The target is an NTF2-like protein from Helotiales.

Target sequence: MTTYDIQNYLLDRANIHDTVTKMSMYLDMSRIEALKKEVFHTKVLVDYTSMFSGEPKLVNGEEQVDSWAKQISKMDSWQHVTTGILIELPQPGAGVDVPETATVLANCTVNLSRKGAKGDSDTRNGGRYHIELTRTNQAGNPWRISKLKADLVWAAGNWDVYSAMD

Starting binder sequence: SNEELDEKAAKILKELVEDDDDDVDLEDLSAEELAAMLKLAAMFFFDLPYPPFDELIDNADDPENRKEIKKMVEGFVKKMKEIMRRQKRR

In silico complex, binder last:
Amino acid sequence: MTTYDIQNYLLDRANIHDTVTKMSMYLDMSRIEALKKEVFHTKVLVDYTSMFSGEPKLVNGEEQVDSWAKQISKMDSWQHVTTGILIELPQPGAGVDVPETATVLANCTVNLSRKGAKGDSDTRNGGRYHIELTRTNQAGNPWRISKLKADLVWAAGNWDVYSAMD
Amino acid sequence: SNEELDEKAAKILKELVEDDDDDVDLEDLSAEELAAMLKLAAMFFFDLPYPPFDELIDNADDPENRKEIKKMVEGFVKKMKEIMRRQKRR
């Protein structure tokens, strides 16, 4: 395909926005199977190097979802709010190739509560996420998250809320 | 799971982050303490997606893993010092 038309550009924007929004929405709603099927690529490059020393790690998407869901379910309540979603795609036009990847910047804030914590029961943090999505052969929305980098910006509340891990 | 160890890890991490000294020294911490600190740090953010550190945490007695955990905890502490100092300016 040697032409990226306006209709495909607009559809790609809508689909990419939906995939990014689903990442936190489906986790917070405990829709774990949908999160596996509709959001993550089979392999995801996870880059925590802004927060932790080391190297980015290529992980299995479904296993990562299971681990994430297991840990967050230890809270009594939780909510992610994802906003400021900036989608970076080439502008459409003749001679513009249909993109196979896209880059997204987003803000995310999470609020967490655990009554078992020593002290106040709530904690929260927020940061910026750098997301790469890859177009797959899946029917419907083909866009899947294939790279994720997180950069924490702020944190507040009681750190003991996080001490739930067994 | 040891609730006392997790509580100690949270206290040590907070003290390290609140210390005015920019140098972070983890040499006197046991493998169990370091693992609990990395576990807490990983849980701390519930970032998207959750950090993939379970294998390091579960195998902290391995000297190479212990060294890696030290590096990761040092990075976390330095980043949190930066964040908390900015927030305190108000």

All structures here are computed, as is every verdict that a change strengthens, weakens or preserves binding; nothing was measured.

## Trial 1: positions 46, 51 and 76

The loop swaps p.Phe46Gln and p.Pro51Ile, with p.Phe76Leu in helix 4, are predicted to weaken binding. Binder residue 46 trades target Gln71 and His80 for Trp68, Ile72 and Leu112. Binder Ile51 and its neighbour Pro52 let go of target Tyr48, while Leu76 keeps target Phe52 but loses a backbone hydrogen bond to Met51. Any of these losses could contribute. The starting design remains the parent, the best design so far, on which each trial builds.

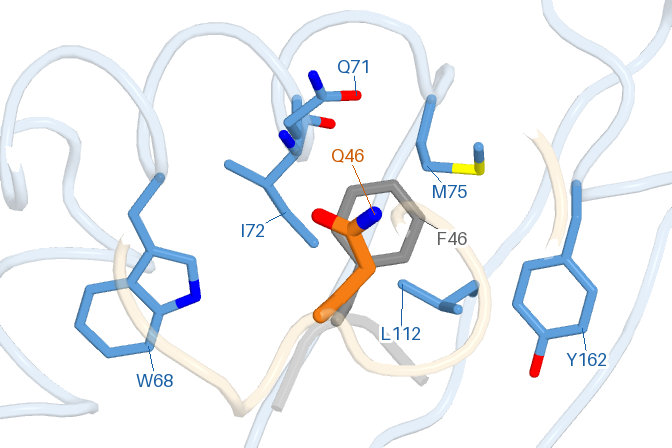
The swap p.Phe46Gln, with the old side chain in gray, the new one in orange, and target residues including Trp68, Gln71 and Ile72 in blue. Throughout, dashed lines are the polar contacts of just the one model drawn; only those that persist from model to model count as bonds in the text.

## Trial 2: position 47

With p.Asp47Phe in the loop, predicted binding is essentially unchanged. The aspartate hydrogen-bonds to target Tyr129 and, through its backbone, to Trp68. The phenylalanine instead lies against target strand residues including Cys108, Val110, Tyr129 and Leu152. New nonpolar contact may simply balance lost polar contact, and the swap is not kept.

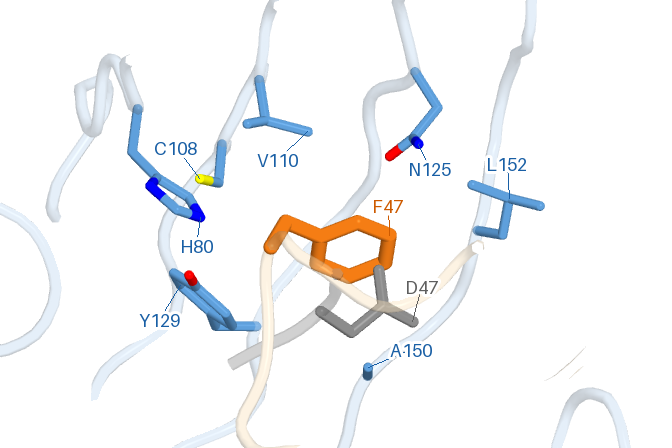
The swap p.Asp47Phe among target His80, Cys108, Val110 and Tyr129.

## Trial 3: position 2

In helix 1, p.Asn2Gln leaves the modelled interface about as good as before. Neither amide makes a lasting contact with the target, so an extra methylene probably has little to act on. The parent stays.

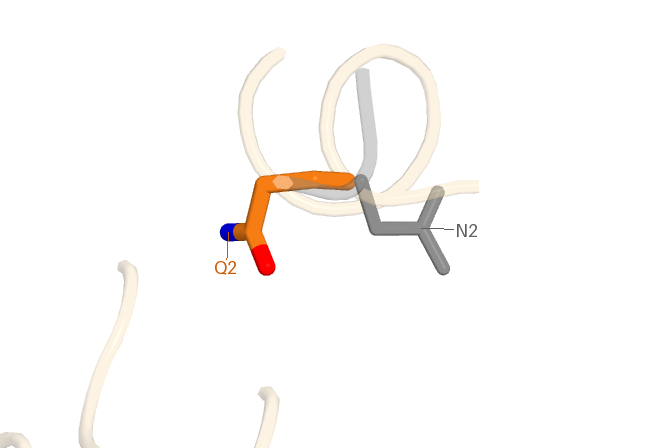
The swap p.Asn2Gln, with no target residue near enough to draw.

## Trial 4: position 50

The loop swap p.Tyr50Asn has little predicted effect on binding. Both side chains rest against target Ser67 and Gln71. The asparagine adds a hydrogen bond to Ser67, and its backbone bonds to target Gln64 in place of Tyr48. This polar helix surface seems to accept a small amide as readily as a ring. The parent keeps its tyrosine.

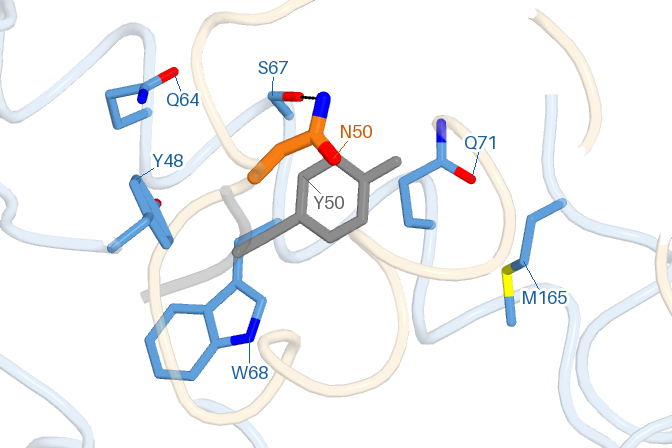
The swap p.Tyr50Asn beside target Tyr48, Gln64, Ser67 and Gln71.

## Trial 5: position 80

When p.Met80Pro enters helix 4, the modelled interface deteriorates sharply. The methionine fits against target Leu152 and Trp159, whereas the proline variant cannot be placed on the target with confidence. Proline lacks both methionine's reach and the backbone NH that a helix needs, so it probably costs hydrophobic contact and distorts the helix too. The swap is dropped.

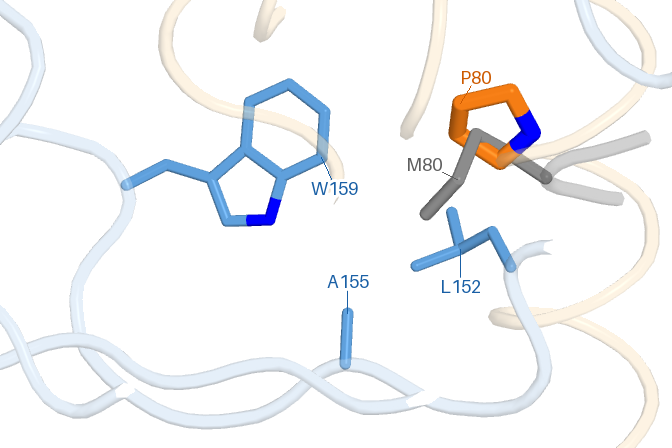
The swap p.Met80Pro near target Leu152, Ala155 and Trp159.

## Trial 6: positions 1, 3 and 42

Combining p.Ser1Asn at the N-terminus, p.Glu3Gln in helix 1 and p.Ala42Gly in helix 2 leaves predicted binding about level. Binder residue 1 loses a glancing contact with target Asp166, Gln3 reaches target Met165, and residue 42 still only grazes target Phe52. Binder Lys39 gains a salt bridge to target Asp166, but binder Asp6 also approaches that acid, and repulsion may offset the gain. The parent is retained.

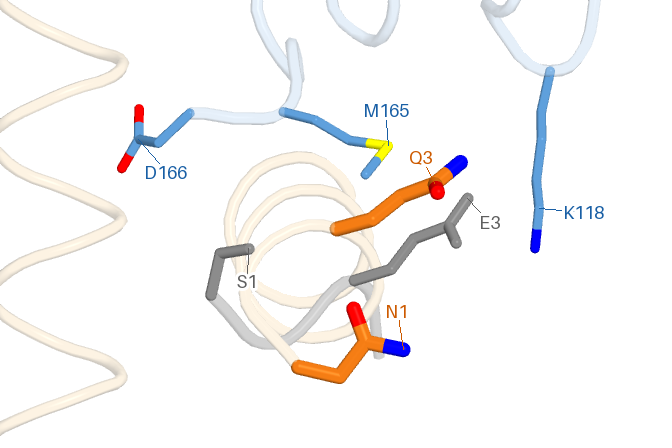
The swaps p.Glu3Gln and p.Ser1Asn with target Lys118, Met165 and Asp166.

## Trial 7: positions 39, 48 and 49

Here p.Lys39Arg in helix 2 joins the loop swaps p.Leu48Trp and p.Pro49Gln, and the modelled interface holds steady. Where binder Leu48 only brushes the target, Trp48 spreads over target Cys108, Val110 and Tyr129 and hydrogen-bonds to Asn125. However, Gln49 gives up the proline's contacts with target Tyr48, Gln64 and Trp68, and Arg39 finds no stable partner. The loop appears to exchange one set of contacts for another, and nothing is carried forward.

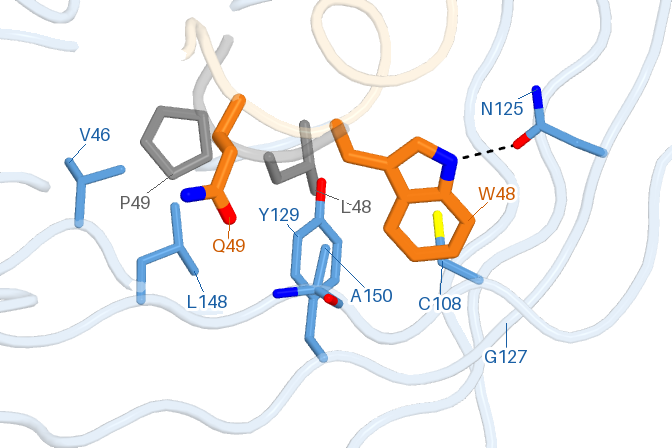
The swaps p.Leu48Trp and p.Pro49Gln among target Cys108, Asn125, Tyr129 and Leu148.

## Trial 8: positions 6, 43 and 54

Together, p.Asp6Leu in helix 1, p.Met43Phe in helix 2 and p.Asp54Asn in helix 3 are predicted to strengthen binding. Their direct partners stay the same: binder residue 6 meets target Ser163, residue 43 meets target Gln71, Tyr162 and Met165, and residue 54 has none. Elsewhere, binder Asn2 gains a hydrogen bond to the backbone of target Met165, Glu3 a salt bridge to target Arg114, and Phe46 a contact with target Gly126.

A rigid ring may fill the space at 43 better, and removing the charge at 6 may help helix 1 settle near the target's C-terminus, but no swap can be credited alone. This design becomes the parent. Its loop also sits differently, so several loop residues now start from new partners.

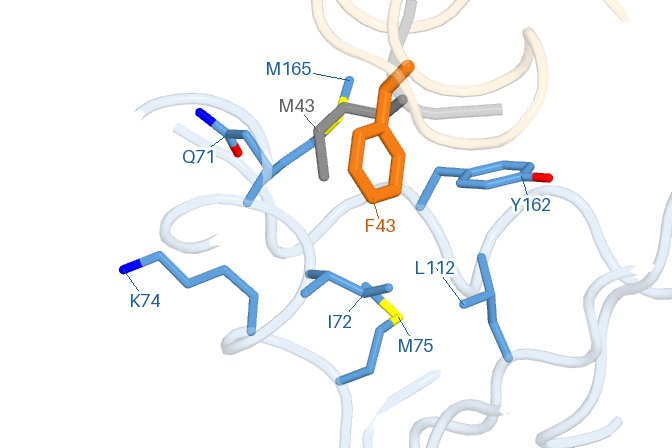
The swap p.Met43Phe beside target Gln71, Tyr162 and Met165.

## Trial 9: positions 46, 50 and 72

With p.Phe46Tyr and p.Tyr50Phe in the loop and p.Met72Trp in helix 4, the modelled interface deteriorates. Binder Phe46 lies on target Gly126, Gly127, Tyr129 and Ala150, but Tyr46 leaves that strand surface for target Trp68 and Met165. Binder Asp47 also loses its hydrogen bonds to target Trp68 and His80.

Phe50 finds a broad patch including target Phe40, Val46 and Val59, and Trp72 extends from target Phe52 to Ser53 and Gly54. These gains apparently fail to repay the loop's displacement, and the parent stands.

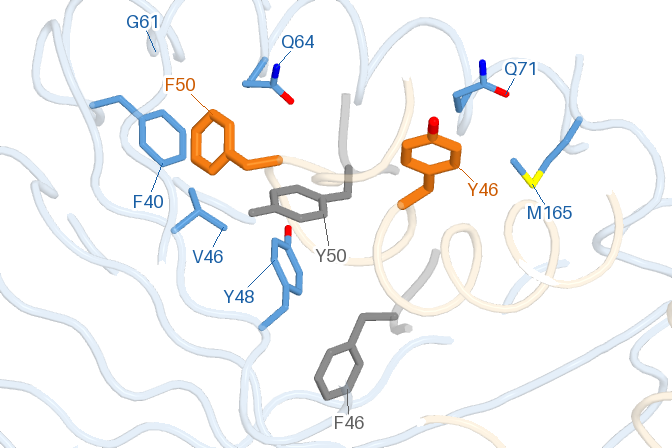
The swaps p.Phe46Tyr and p.Tyr50Phe, with the old binder laid onto the new pose, near target Phe40, Val46, Gln64 and Met165.

## Trial 10: position 49

On its own, the loop swap p.Pro49Gly is predicted to strengthen binding. Glycine gives up the proline's contacts with target Ser67, Trp68 and Gln71 but keeps the backbone hydrogen bond to target Tyr48. The bond to target Gln64 passes to the backbone of binder Leu48, and binder Tyr50 now hydrogen-bonds to the backbone of target Asp166. Glycine allows backbone angles that proline forbids, which plausibly lets its neighbours fit better. This variant is the new parent.

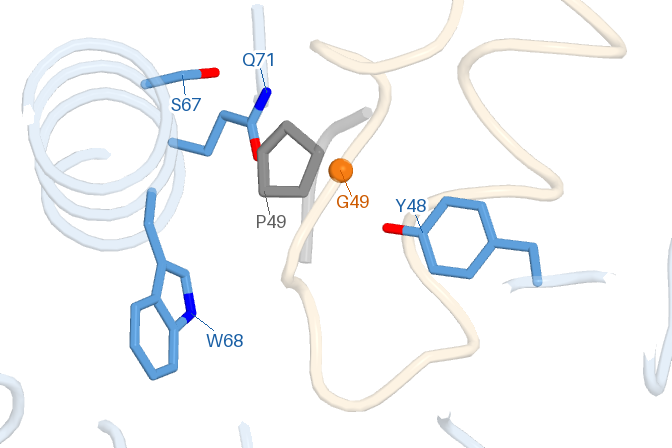
The swap p.Pro49Gly with target Tyr48, Ser67, Trp68 and Gln71.

## Trial 11: positions 45, 52 and 76

The loop swaps p.Phe45Gln and p.Pro52Arg, plus p.Phe76Trp in helix 4, make little difference to predicted binding. Binder Gln45 loses the ring's contacts with target Tyr48 and Phe52 but hydrogen-bonds to target Ser50 and the Ala150 backbone. Of the proline's partners, Arg52 retains only target Lys57, while Trp76 reaches beyond target Phe52 to Met51 and Trp159. Gains and losses may cancel, and the parent is unchanged.

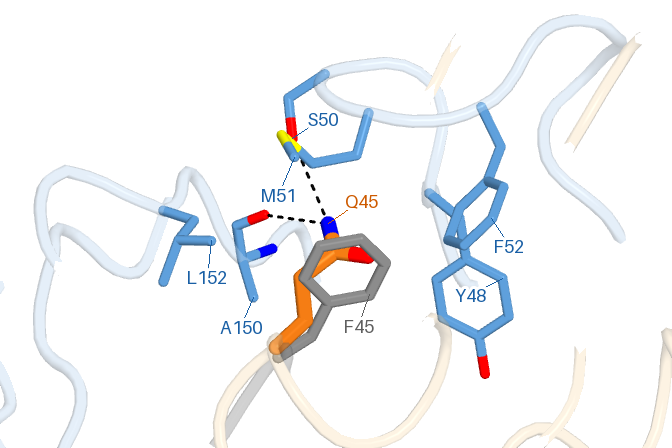
The swap p.Phe45Gln among target Tyr48, Ser50, Met51, Phe52 and Ala150.

## Trial 12: positions 53, 80 and 87

Introducing p.Phe53Val in the loop with p.Met80Pro and p.Gln87Ala in helix 4 is predicted to weaken binding greatly. Each position loses its target partners: Tyr48 and Phe52 for binder residue 53, Trp159 for residue 80, and Trp154 and Ala155 for residue 87. The proline alone is very damaging in trial 5 and could explain much of this, although the shorter side chains may add to the loss. None is kept.

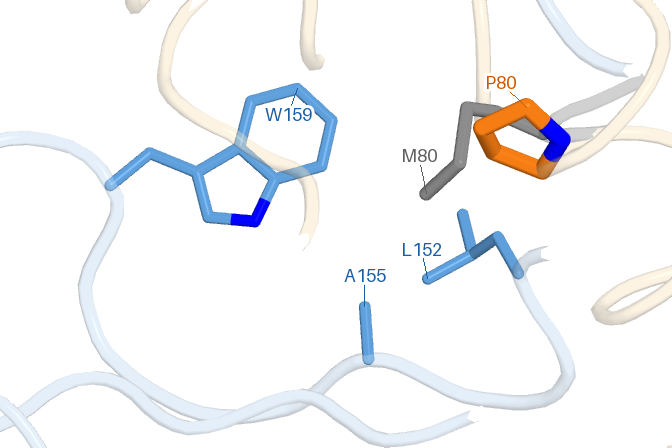
The swap p.Met80Pro with target Leu152, Ala155 and Trp159.

## Trial 13: position 39

Made alone, p.Lys39Arg in helix 2 causes the modelled interface to deteriorate. The lysine has no lasting target contact, while the arginine comes close to the positive charge of target Lys74. Binder Asn2 and Glu3 also lose their polar links to target Met165 and Arg114. Repulsion is a plausible cause, but the same swap belongs to a neutral combination in trial 7, so its cost may depend on the surrounding residues. The lysine stays.

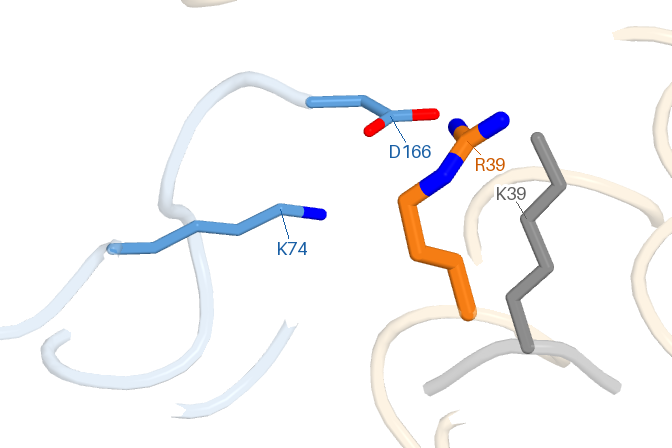
The swap p.Lys39Arg near target Lys74 and Asp166.

## Trial 14: position 40

After p.Leu40Val in helix 2, predicted binding is much the same. The shorter valine no longer reaches target Tyr162, and target Asp166 exchanges binder Tyr50 for binder Asn2 and Leu6. The leucine's contact seems dispensable, perhaps because binder Phe43 and Phe44 also cover that tyrosine. The swap is not adopted.

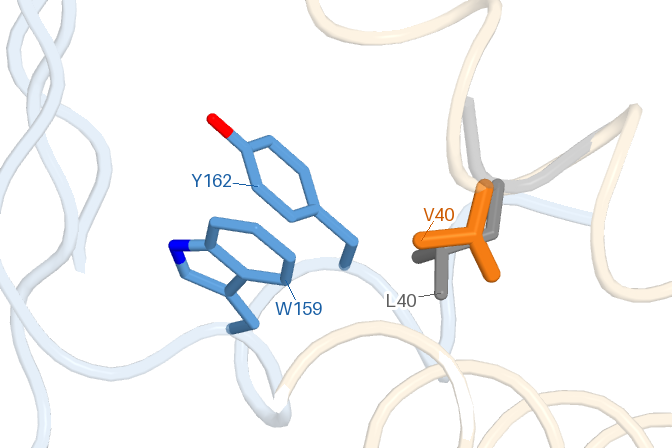
The swap p.Leu40Val beside target Trp159 and Tyr162.

## Trial 15: position 87

Near the end of helix 4, p.Gln87Leu is predicted to weaken binding. Both side chains lie against target Trp154, but only glutamine can hydrogen-bond to the backbone of target Ala155. Binder Met84 also loses Ala155, and Gly49 its bond to target Tyr48. The amide probably fastens the helix to this strand in a way that a nonpolar group of similar size cannot. The parent retains it.

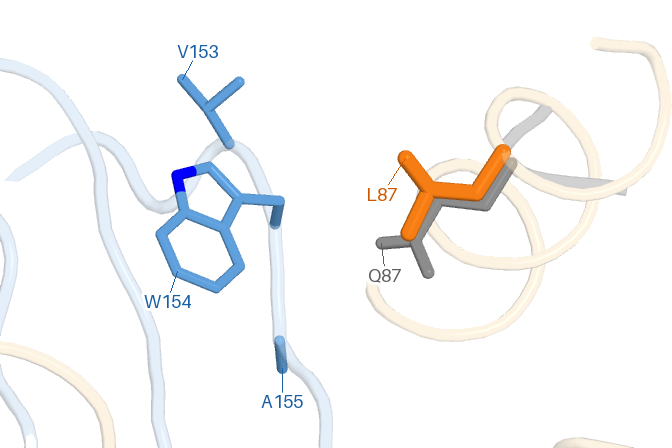
The swap p.Gln87Leu alongside target Val153, Trp154 and Ala155.

## Trial 16: position 47

With p.Asp47Gly in the loop, the modelled interface neither improves nor deteriorates appreciably. The aspartate's hydrogen bonds to target Trp68 and His80 disappear, and glycine makes only faint contacts. Meanwhile, the backbones of binder Phe43 and Phe46 gain hydrogen bonds to target Asn125, which may compensate. The parent remains in place.

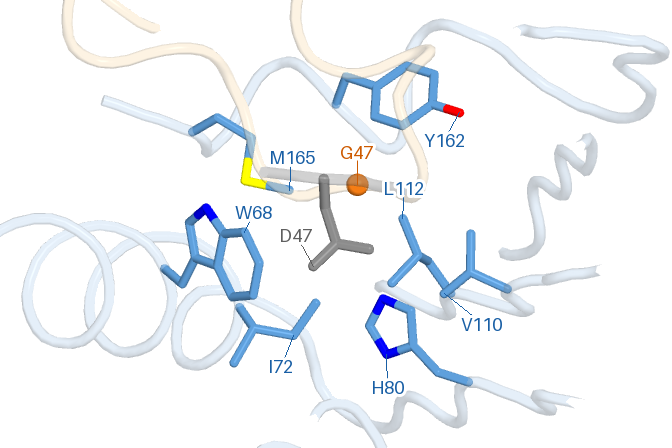
The swap p.Asp47Gly among target Trp68, Ile72 and His80.

## Trial 17: positions 10, 48 and 49

The combination of p.Ala10Tyr in helix 1 with p.Leu48Ile and p.Gly49Val in the loop is predicted to weaken binding. Binder Tyr10 keeps target Trp159 and adds Asp160. Ile48 moves toward target Met23, His80 and Tyr129, and Val49 meets target Leu148, but their backbone hydrogen bonds to target Gln64 and Tyr48 are lost. Adjacent beta-branched residues may restrict the loop's shape, though the effects cannot be separated here. All are discarded.

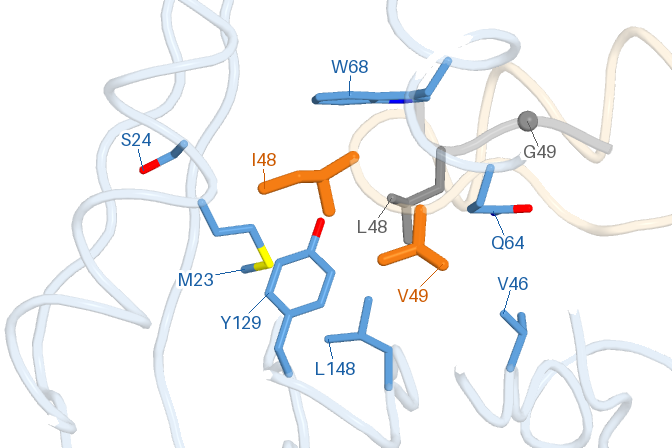
The swaps p.Leu48Ile and p.Gly49Val with target Met23, Gln64, Trp68, Tyr129 and Leu148.

## Trial 18: position 7

The charge reversal p.Glu7Arg in helix 1 roughly preserves predicted binding. Glutamate forms a salt bridge with target Lys118 while sitting near the like charge of Asp160. Arginine bridges to target Asp160 but approaches Arg114. On this mixed surface, either charge seems to meet both attraction and repulsion. The parent is kept.

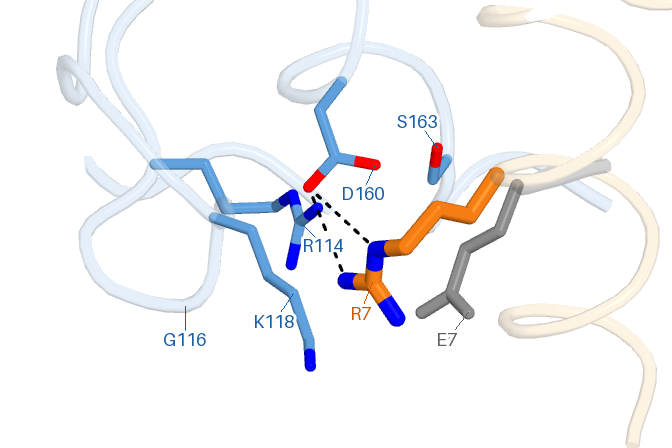
The swap p.Glu7Arg near target Arg114, Lys118 and Asp160.

## The resulting design

The best design is the parent from trial 10, carrying p.Asp6Leu, p.Met43Phe, p.Pro49Gly and p.Asp54Asn. It is predicted to bind more strongly than the starting design, and its interface is modelled with confidence.

Final binder sequence: SNEELLEKAAKILKELVEDDDDDVDLEDLSAEELAAMLKLAAFFFFDLGYPPFNELIDNADDPENRKEIKKMVEGFVKKMKEIMRRQKRR

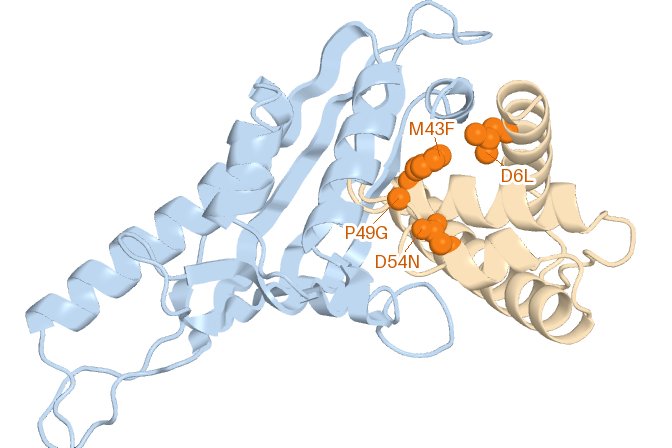
The whole final complex, with the target in pale blue, the binder in pale orange and the side chains that differ from the start as orange spheres.

## What this target wants

The predictions favor a largely hydrophobic binder segment from residue 43 to 53. Binder Phe43 and Phe44 cover target Tyr162, Phe46 lies on the strands around target Gly126 and Tyr129, and Phe45, Pro52 and Phe53 gather around target Tyr48. Glycine is favored at binder position 49, probably because it eases backbone hydrogen bonding to target Tyr48 and Gln64. Leu6, Phe43 and Asn54 are supported as a set.

Around this segment, the favored models place nonpolar helix residues against target Phe52 (binder 38, 41, 72 and 76) and Trp159 (binder 10, 13, 17 and 80). Position 87 does better with glutamine, which can bond to the target backbone, than with leucine. Binder positions 2, 7, 40, 47 and 50 tolerate the single swaps tried.

Above all, the predictions argue against proline at binder position 80. They also disfavor arginine at 39 when it lies near target Lys74, and combinations that strip the loop of its hydrogen bonds without replacing them. Larger side chains and broader contact do not by themselves improve predicted binding.